Editing a minibinder against a bacterial hydrolase

The binder covers a surface of helices, loops and a strand, where hydrophobic side chains lie near both acidic and basic ones. This surface belongs to the target, 4,5:9,10-diseco-3-hydroxy-5,9,17-trioxoandrosta-1(10),2-diene-4-oate hydrolase from Pseudomonadota. All structures and outcomes here are computed predictions about the interface, not measurements.

Target sequence: MSDAAVIDAQPLPASELARLDARFPARSVPVQGGSLVSVRECGAGRAIVCLHGIGSGSASWLDTALLLEGEARLIAWDAPGYGESTPLAAQAPTSRDYAQRLHGLLDALEIASCVLVGHSLGALTAAAAARPGSPLASRISKLLLISPAAGYGAASRAQSQGRVRAERLGTLDELGIAGMAAKRSGRLVSAHASDTARQWVRWNMARLHDTGYRQAVELLCGADLLADLPPAMPVRVACGALDVVTTPEACAEVARQCGVPLELVPEAGHASYVERPAAVAALLRDALAD

Starting binder: DPEVYVLTEDELAEFFALRREYRKATGDDDDDDDDDDDDGDGDDDSPEAIEARKRMEEWLRRVWEKRLNDDDDDDGDDDHDDDD

Predicted starting complex, target first:
Amino acid sequence: MSDAAVIDAQPLPASELARLDARFPARSVPVQGGSLVSVRECGAGRAIVCLHGIGSGSASWLDTALLLEGEARLIAWDAPGYGESTPLAAQAPTSRDYAQRLHGLLDALEIASCVLVGHSLGALTAAAAARPGSPLASRISKLLLISPAAGYGAASRAQSQGRVRAERLGTLDELGIAGMAAKRSGRLVSAHASDTARQWVRWNMARLHDTGYRQAVELLCGADLLADLPPAMPVRVACGALDVVTTPEACAEVARQCGVPLELVPEAGHASYVERPAAVAALLRDALAD
Amino acid sequence: DPEVYVLTEDELAEFFALRREYRKATGDDDDDDDDDDDDGDGDDDSPEAIEARKRMEEWLRRVWEKRLNDDDDDDGDDDHDDDD
Repeated sequence: MSDAAVIDAQPLPASELARLDARFPARSVPVQGGSLVSVRECGAGRAIVCLHGIGSGSASWLDTALLLEGEARLIAWDAPGYGESTPLAAQAPTSRDYAQRLHGLLDALEIASCVLVGHSLGALTAAAAARPGSPLASRISKLLLISPAAGYGAASRAQSQGRVRAERLGTLDELGIAGMAAKRSGRLVSAHASDTARQWVRWNMARLHDTGYRQAVELLCGADLLADLPPAMPVRVACGALDVVTTPEACAEVARQCGVPLELVPEAGHASYVERPAAVAALLRDALAD
Repeated sequence: DPEVYVLTEDELAEFFALRREYRKATGDDDDDDDDDDDDGDGDDDSPEAIEARKRMEEWLRRVWEKRLNDDDDDDGDDDHDDDD
């Protein structure tokens, strides 16, 4: 076992969890229809709403949120079936179903307008919310897609869809959540990642729920990001230069669909929010200024 | 320090070629449409992967630094002494 693998197995330090609880606590927000959406929130002022990816949660945004706390109100949701958030009703929910839950959250928090940020799988929900004709389009001043997952819903991707579904659900069935976190979390970061960044990524994935993850796999498999783009408002597309999960090549296609350049975060893999939180905070800050 | 790189189309094509070599060196050389839904068999710690990553990142840094210099002065830096 390499030294990196041993370090990855170390638990997240208690001081980091104390920092999370003190500075970026979770709370559950009742939304219409009796469901809960768990959020973490920091700062005040103009709203930035952040949507995490399939292997993560609201805590992913901690360092980004702290860097912006004097400038913005950052609200990070736990997606349906993550954290304390009520799962969706459908066995195979669509990006529209996730966007409908987001709509309920924005209503409950009385957020009339926000910058909307989707990372990885969260980009599918963000693009659905931001598409022309969406009931949420007028609530979104700017869209930011970071390392977006394009999904496997297009007919041209049917074979890849079947393989991805089988592999992800098979890993969950075979290893459980904890085993999946041990197997899959290391690919979310680059070789530049600190020990703490690796521990955060594994910690987030180890807290996934079976039901929520299965629904998220169906979202990944059923959605077609490009079909919802370009959005109804200005958009930016970014990607870690070393991302091996949602690659710069794939993200460049998303940027082309939007008519914008691809922005690259140097020395970062997929989990750019823990590897280069200052760069991610700068992207969010610039989106507010526009 | 929060620099985000934007490359021209020609620079992006070169970057993708370097990324292809990097993915090959890690064992993630399947560059199909499935993005790296990889079950953990890549090797980012091999000497070959380390070298490929360094080449890619050094190239990226050099391109960005040159672009910043070119924006300031297309030929101003060259007026020092080309008598040599």

The binder has 84 residues, including two helices and a long aspartate-rich loop. All edits are to the binder, and every residue numbered above 100 is the target's. Each mutant is made from and compared with the parent, the best design so far.

1. What comes of changing aspartate 35 to valine and aspartate 39 to asparagine? Predicted affinity hardly moves, and the parent stays. Val35 only grazes the target around Tyr152 and Val245, much as the aspartate does, and Asn39 just brushes Glu167. Neither loop charge appears to contribute much.

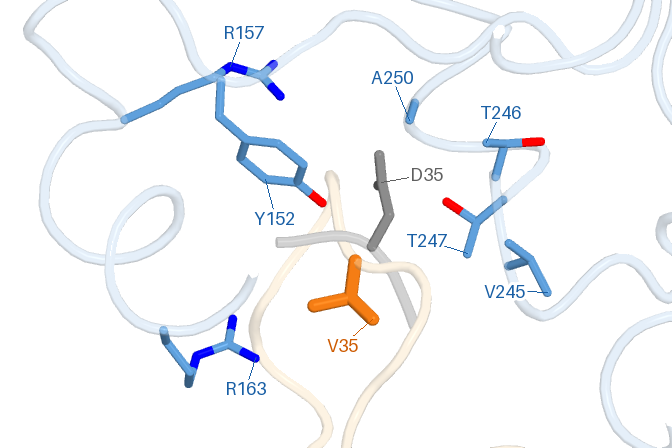
Aspartate 35 to valine, with the old side chain gray, the new one orange and target residues, including Tyr152, Val245 and Thr246, blue. Dashes in these pictures mark polar contacts in a single prediction; only those that persist from model to model count as bonds in the text.

2. What about valine 6 to isoleucine, arginine 19 to glutamate and aspartate 35 to isoleucine? Predicted affinity holds level, so none is kept. Ile6 retains the valine's contacts. In the first helix, Glu19 loses the arginine's hydrogen bonds and puts a negative charge beside Glu249. The binder's Arg20 takes over the salt bridge to Glu249, and Ile35 makes a backbone hydrogen bond to Tyr152, which may compensate.

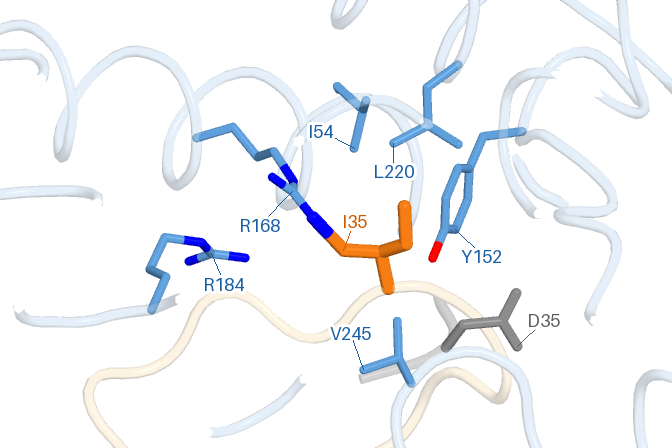
Aspartate 35 to isoleucine near the target's Tyr152 and Val245, with the old binder laid onto the new pose.

3. How does the binder respond to aspartate 34 to phenylalanine with methionine 56 to isoleucine? There is no real change in predicted affinity, and the parent remains. Phe34 settles against Ala150, Thr246 and Ala250, while Ile56 in the second helix meets Leu242 and Glu57 leaves it. The contacts do not explain why the added hydrophobic surface brings no gain.

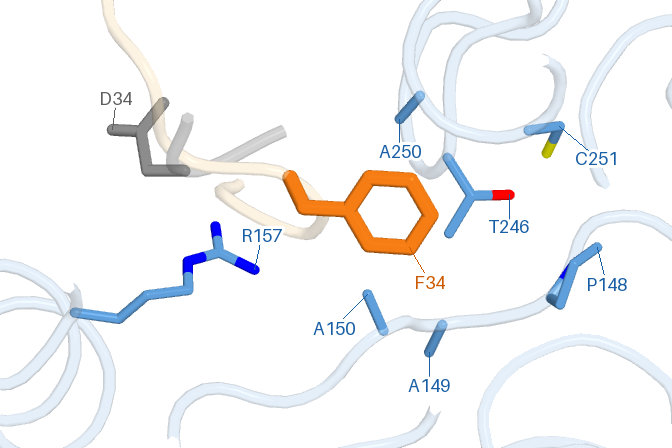
Aspartate 34 to phenylalanine beside the target's Ala150, Thr246 and Ala250.

4. What follows from phenylalanine 15 to lysine and phenylalanine 16 to tyrosine? Predicted affinity falls sharply. In the parent, these first-helix rings cover Ala241, Pro248, Ala252 and Leu264. Both replacements engage Glu249 instead, the binder moves, and Arg19 loses its hydrogen bonds to the target backbone. A new salt bridge from Lys15 seems a poor trade for covering a nonpolar patch.

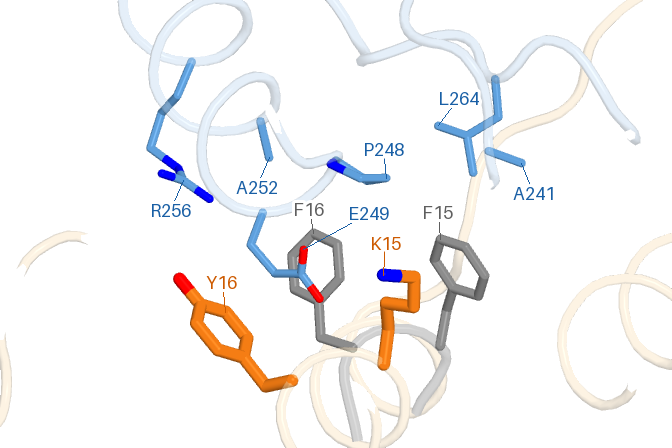
Phenylalanine 15 to lysine and phenylalanine 16 to tyrosine, with the target's Ala241, Pro248, Glu249 and Leu264.

5. And glutamate 3 to asparagine, phenylalanine 16 to tyrosine and glutamate 57 to threonine? The fall in predicted affinity is large. Asn3 reaches Ala279 and Ala282, but Tyr16 keeps only a faint touch on Ala252, and Phe15 slips off Ala241 and Leu264. Thr57 loses the glutamate's hydrogen bond to His192. The tyrosine's hydroxyl may suit the patch poorly, though it is not tested alone.

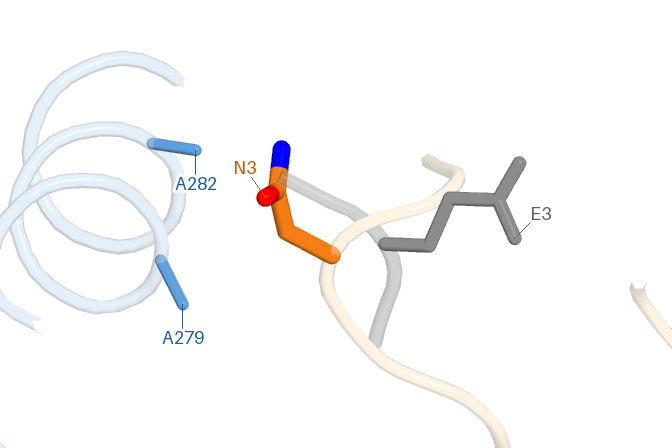
Glutamate 3 to asparagine beside the target's Ala279 and Ala282.

6. What happens with arginine 19 to glutamine and tyrosine 22 to aspartate? Predicted affinity falls. Gln19 keeps the hydrogen bond to Ala241's backbone but not the one to Asp243, Asp22 loses the tyrosine's light contact with Val244, and the binder repositions. Since glutamate at 19 is tolerated in mutant 2, losing the ring at 22 may be part of the cost.

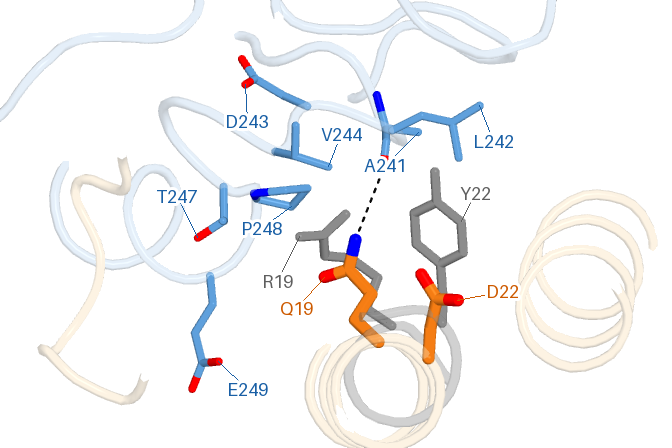
Arginine 19 to glutamine and tyrosine 22 to aspartate, with the target's Ala241, Asp243, Val244 and Glu249.

7. Where do phenylalanine 15 to alanine, aspartate 34 to glutamine and aspartate 35 to serine lead? Predicted affinity falls steeply. Ala15 makes no lasting contact, the binder sits differently, and Phe16 leaves Pro248. Gln34 and Ser35 only skim Arg157. Both loop positions accept other edits, so the likeliest cause is a methyl group too small to replace the ring at 15.

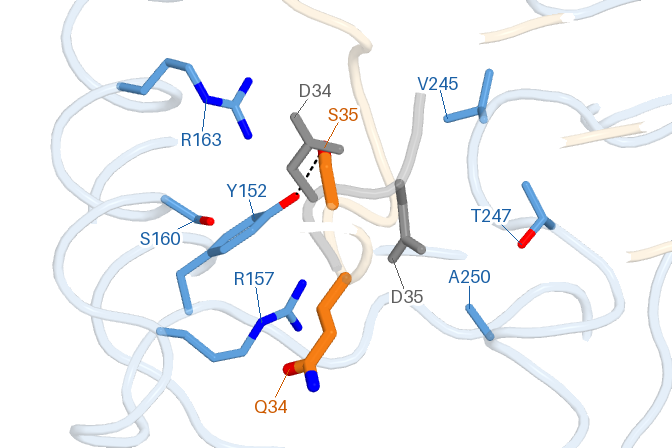
Aspartate 34 to glutamine and aspartate 35 to serine near the target's Tyr152, Arg157 and Val245.

8. How do leucine 7 to isoleucine, aspartate 35 to asparagine and aspartate 37 to histidine fare? They lower predicted affinity. Ile7 adds a backbone hydrogen bond with Leu262, and Asn35 meets Ala149. His37 trades salt bridges with Arg168 and Arg184 for hydrogen bonds to Arg163 and Arg187. Meanwhile Phe15 loses Ala241 and Leu264, and Phe16 loses Ala252, which may outweigh the new bonds.

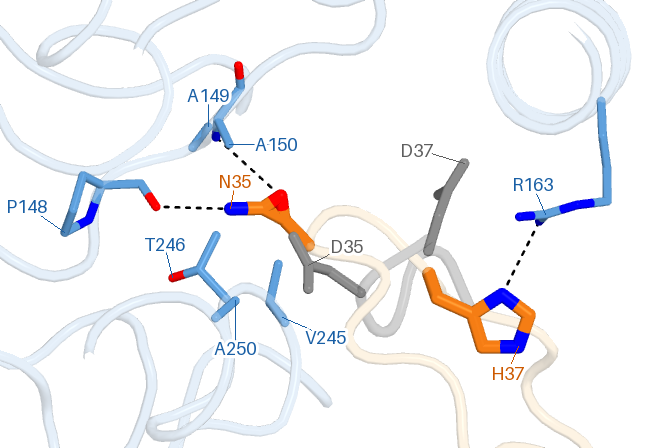
Aspartate 35 to asparagine and aspartate 37 to histidine, with the target's Ala149, Arg163 and Val245.

9. What is the effect of aspartate 1 to serine with phenylalanine 15 to methionine? Predicted affinity goes down. Position 1 has no stable contact either way, which points to Met15. It holds Pro248 but not Ala241 or Leu264, and as the binder shifts, Arg19's hydrogen bonds to the target backbone break. A flexible hydrophobic chain apparently cannot stand in for the broad ring.

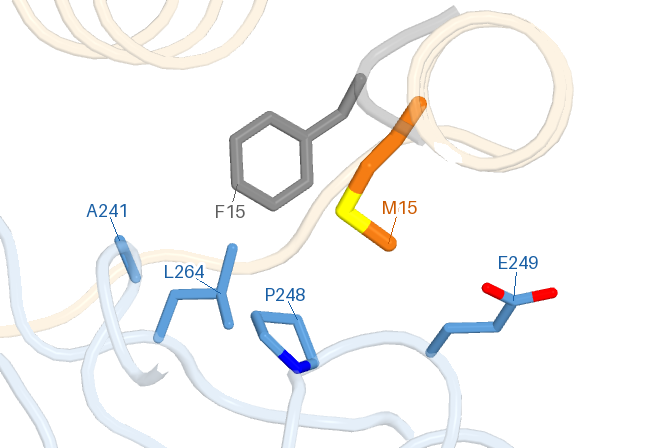
Phenylalanine 15 to methionine among the target's Ala241, Pro248 and Leu264.

10. What do glutamate 3 to lysine and glycine 42 to tyrosine bring? Predicted affinity rises, and this mutant becomes the parent. Lys3, like the glutamate, only grazes Leu264 and Pro266. Tyr42, in the long loop, lies against Arg187 and Val244, where glycine offers almost nothing. An aromatic ring suits both arginine's flat end and valine's methyl groups, so it is the likelier contributor, though neither edit is isolated.

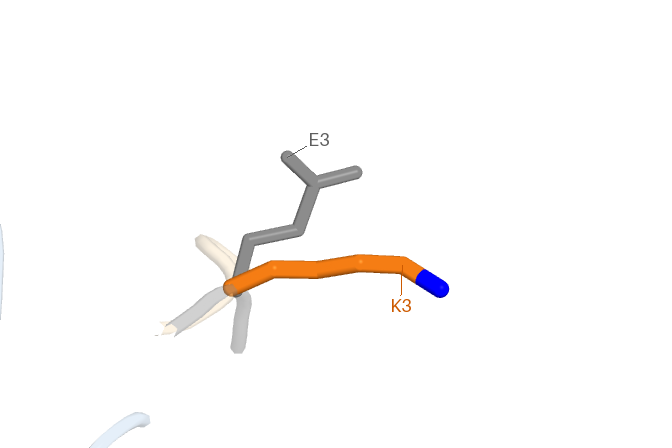
Glutamate 3 to lysine, with no target residue close enough to be drawn.

11. What of aspartate 1 to proline, phenylalanine 15 to methionine and arginine 53 to isoleucine? Predicted affinity falls a long way. Pro1 stays clear of the target, and Met15 reaches Pro248 and Leu264 but misses Ala241. In the second helix, Ile53 gives up the arginine's contact with Leu242 and scarcely meets Ala191. Weakening both helices' contacts at once could explain the size of the loss.

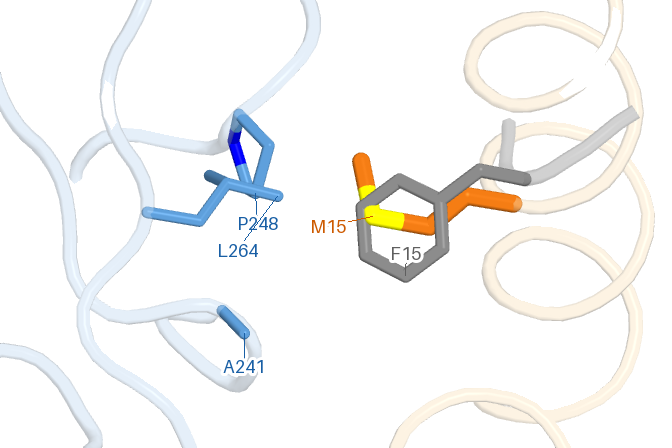
Phenylalanine 15 to methionine, with the target's Ala241, Pro248 and Leu264.

12. How do arginine 19 to tyrosine, aspartate 37 to arginine and aspartate 45 to glycine turn out? Together they raise predicted affinity, and all pass into the new parent. Tyr19 rests on Thr247 and Pro248 while still hydrogen bonding to Asp243's backbone, and Arg20 picks up Glu249. Arg37 exchanges the aspartate's salt bridges, and its unfavorable closeness to Glu167, for a backbone hydrogen bond to Arg187. Position 45 remains out of contact. The tyrosine's mix of ring and hydroxyl may help, but the credit cannot be divided.

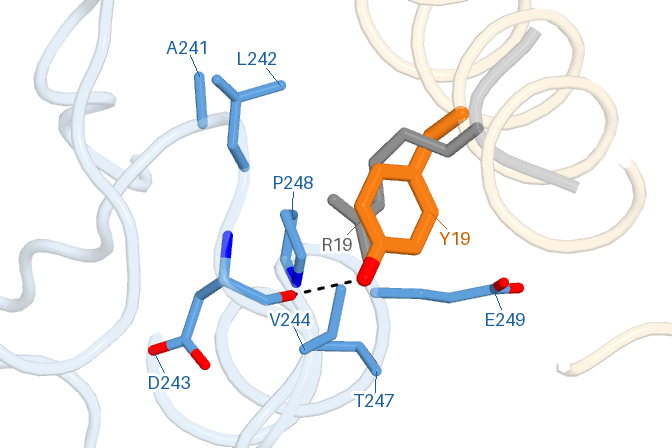
Arginine 19 to tyrosine beside the target's Asp243, Thr247 and Pro248.

13. What results from tyrosine 19 to arginine with arginine 53 to serine? Predicted affinity falls, so the parent stands. Arg19 regains its bonds to Ala241 and Glu249, but Arg20 loses its salt bridge. The short Ser53 cannot keep the arginine's hydrogen bond to His192 or its close contact with Leu242. Either edit could be responsible.

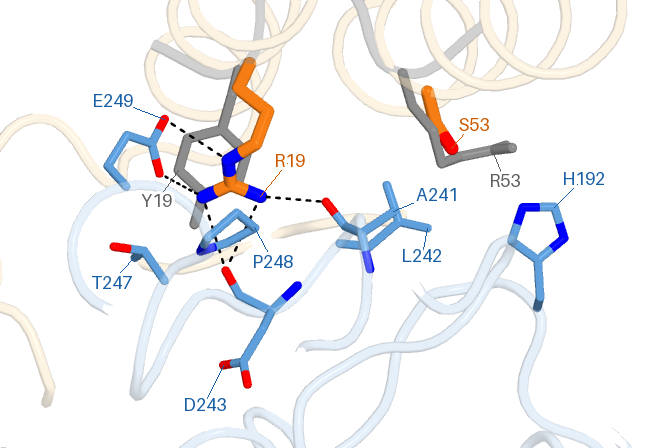
Tyrosine 19 to arginine and arginine 53 to serine, with the target's His192, Leu242, Asp243 and Glu249.

14. What happens on changing aspartate 33 to glutamine and aspartate 36 to glutamate? Predicted affinity is essentially unchanged, and neither is kept. Gln33 loses a salt bridge with Arg163, and Glu36, though still acidic, loses those with Arg168, Arg184 and Arg187. Such pairings may be worth little in a loop that is probably flexible and exposed to water.

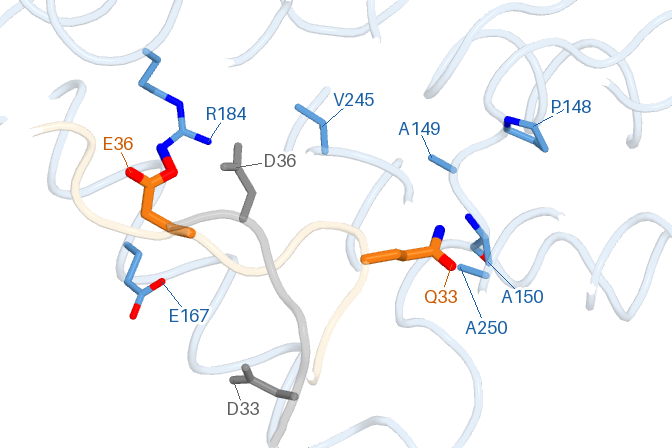
Aspartate 33 to glutamine and aspartate 36 to glutamate near the target's Ala149, Glu167 and Arg184.

15. What about aspartate 34 to phenylalanine, aspartate 39 to asparagine and methionine 56 to isoleucine? Predicted affinity stays about where it is, as does the parent. Phe34, Asn39 and Ile56 only brush Tyr152, Glu167 and Leu242 respectively, in keeping with their lack of effect in mutants 1 and 3.

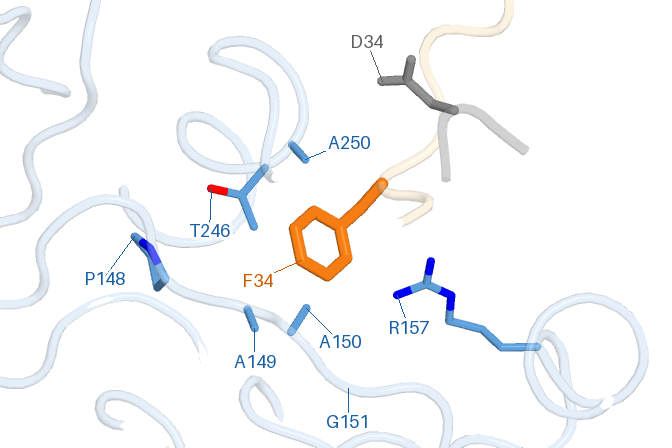
Aspartate 34 to phenylalanine near the target's Ala150, Arg157 and Thr246, with the old binder laid onto the new pose.

The best design overall is mutant 12, which carries Lys3, Tyr19, Arg37, Tyr42 and Gly45. Its predicted affinity exceeds that of the starting binder, and its interface is modelled with confidence.

Final binder: DPKVYVLTEDELAEFFALYREYRKATGDDDDDDDDDRDDGDYDDGSPEAIEARKRMEEWLRRVWEKRLNDDDDDDGDDDHDDDD

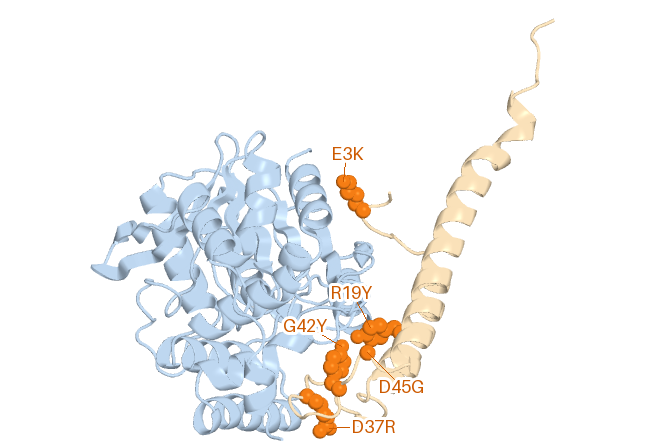
The final complex, with the target pale blue, the binder pale orange and side chains that differ from the start as orange spheres.

The predictions favor a binder that covers the target's Ala241, Pro248, Ala252 and Leu264 with phenylalanines at 15 and 16, while Tyr5 pairs backbone to backbone with Leu264. Around this core they favor tyrosine at 19 against Thr247 and Pro248, Arg20 paired with Glu249, and tyrosine at 42 against Arg187 and Val244. Long polar side chains at 53 and 57 reach His192. These preferences are inferred from edits made in combination and from the modelled contacts.

The predictions argue against smaller, flexible or charged residues at 15, and more tentatively against tyrosine at 16 and shorter side chains at 53. Positions 33 to 36 and 39 are tolerant, and neither salt bridges nor added hydrophobic contact there reliably improves predicted affinity.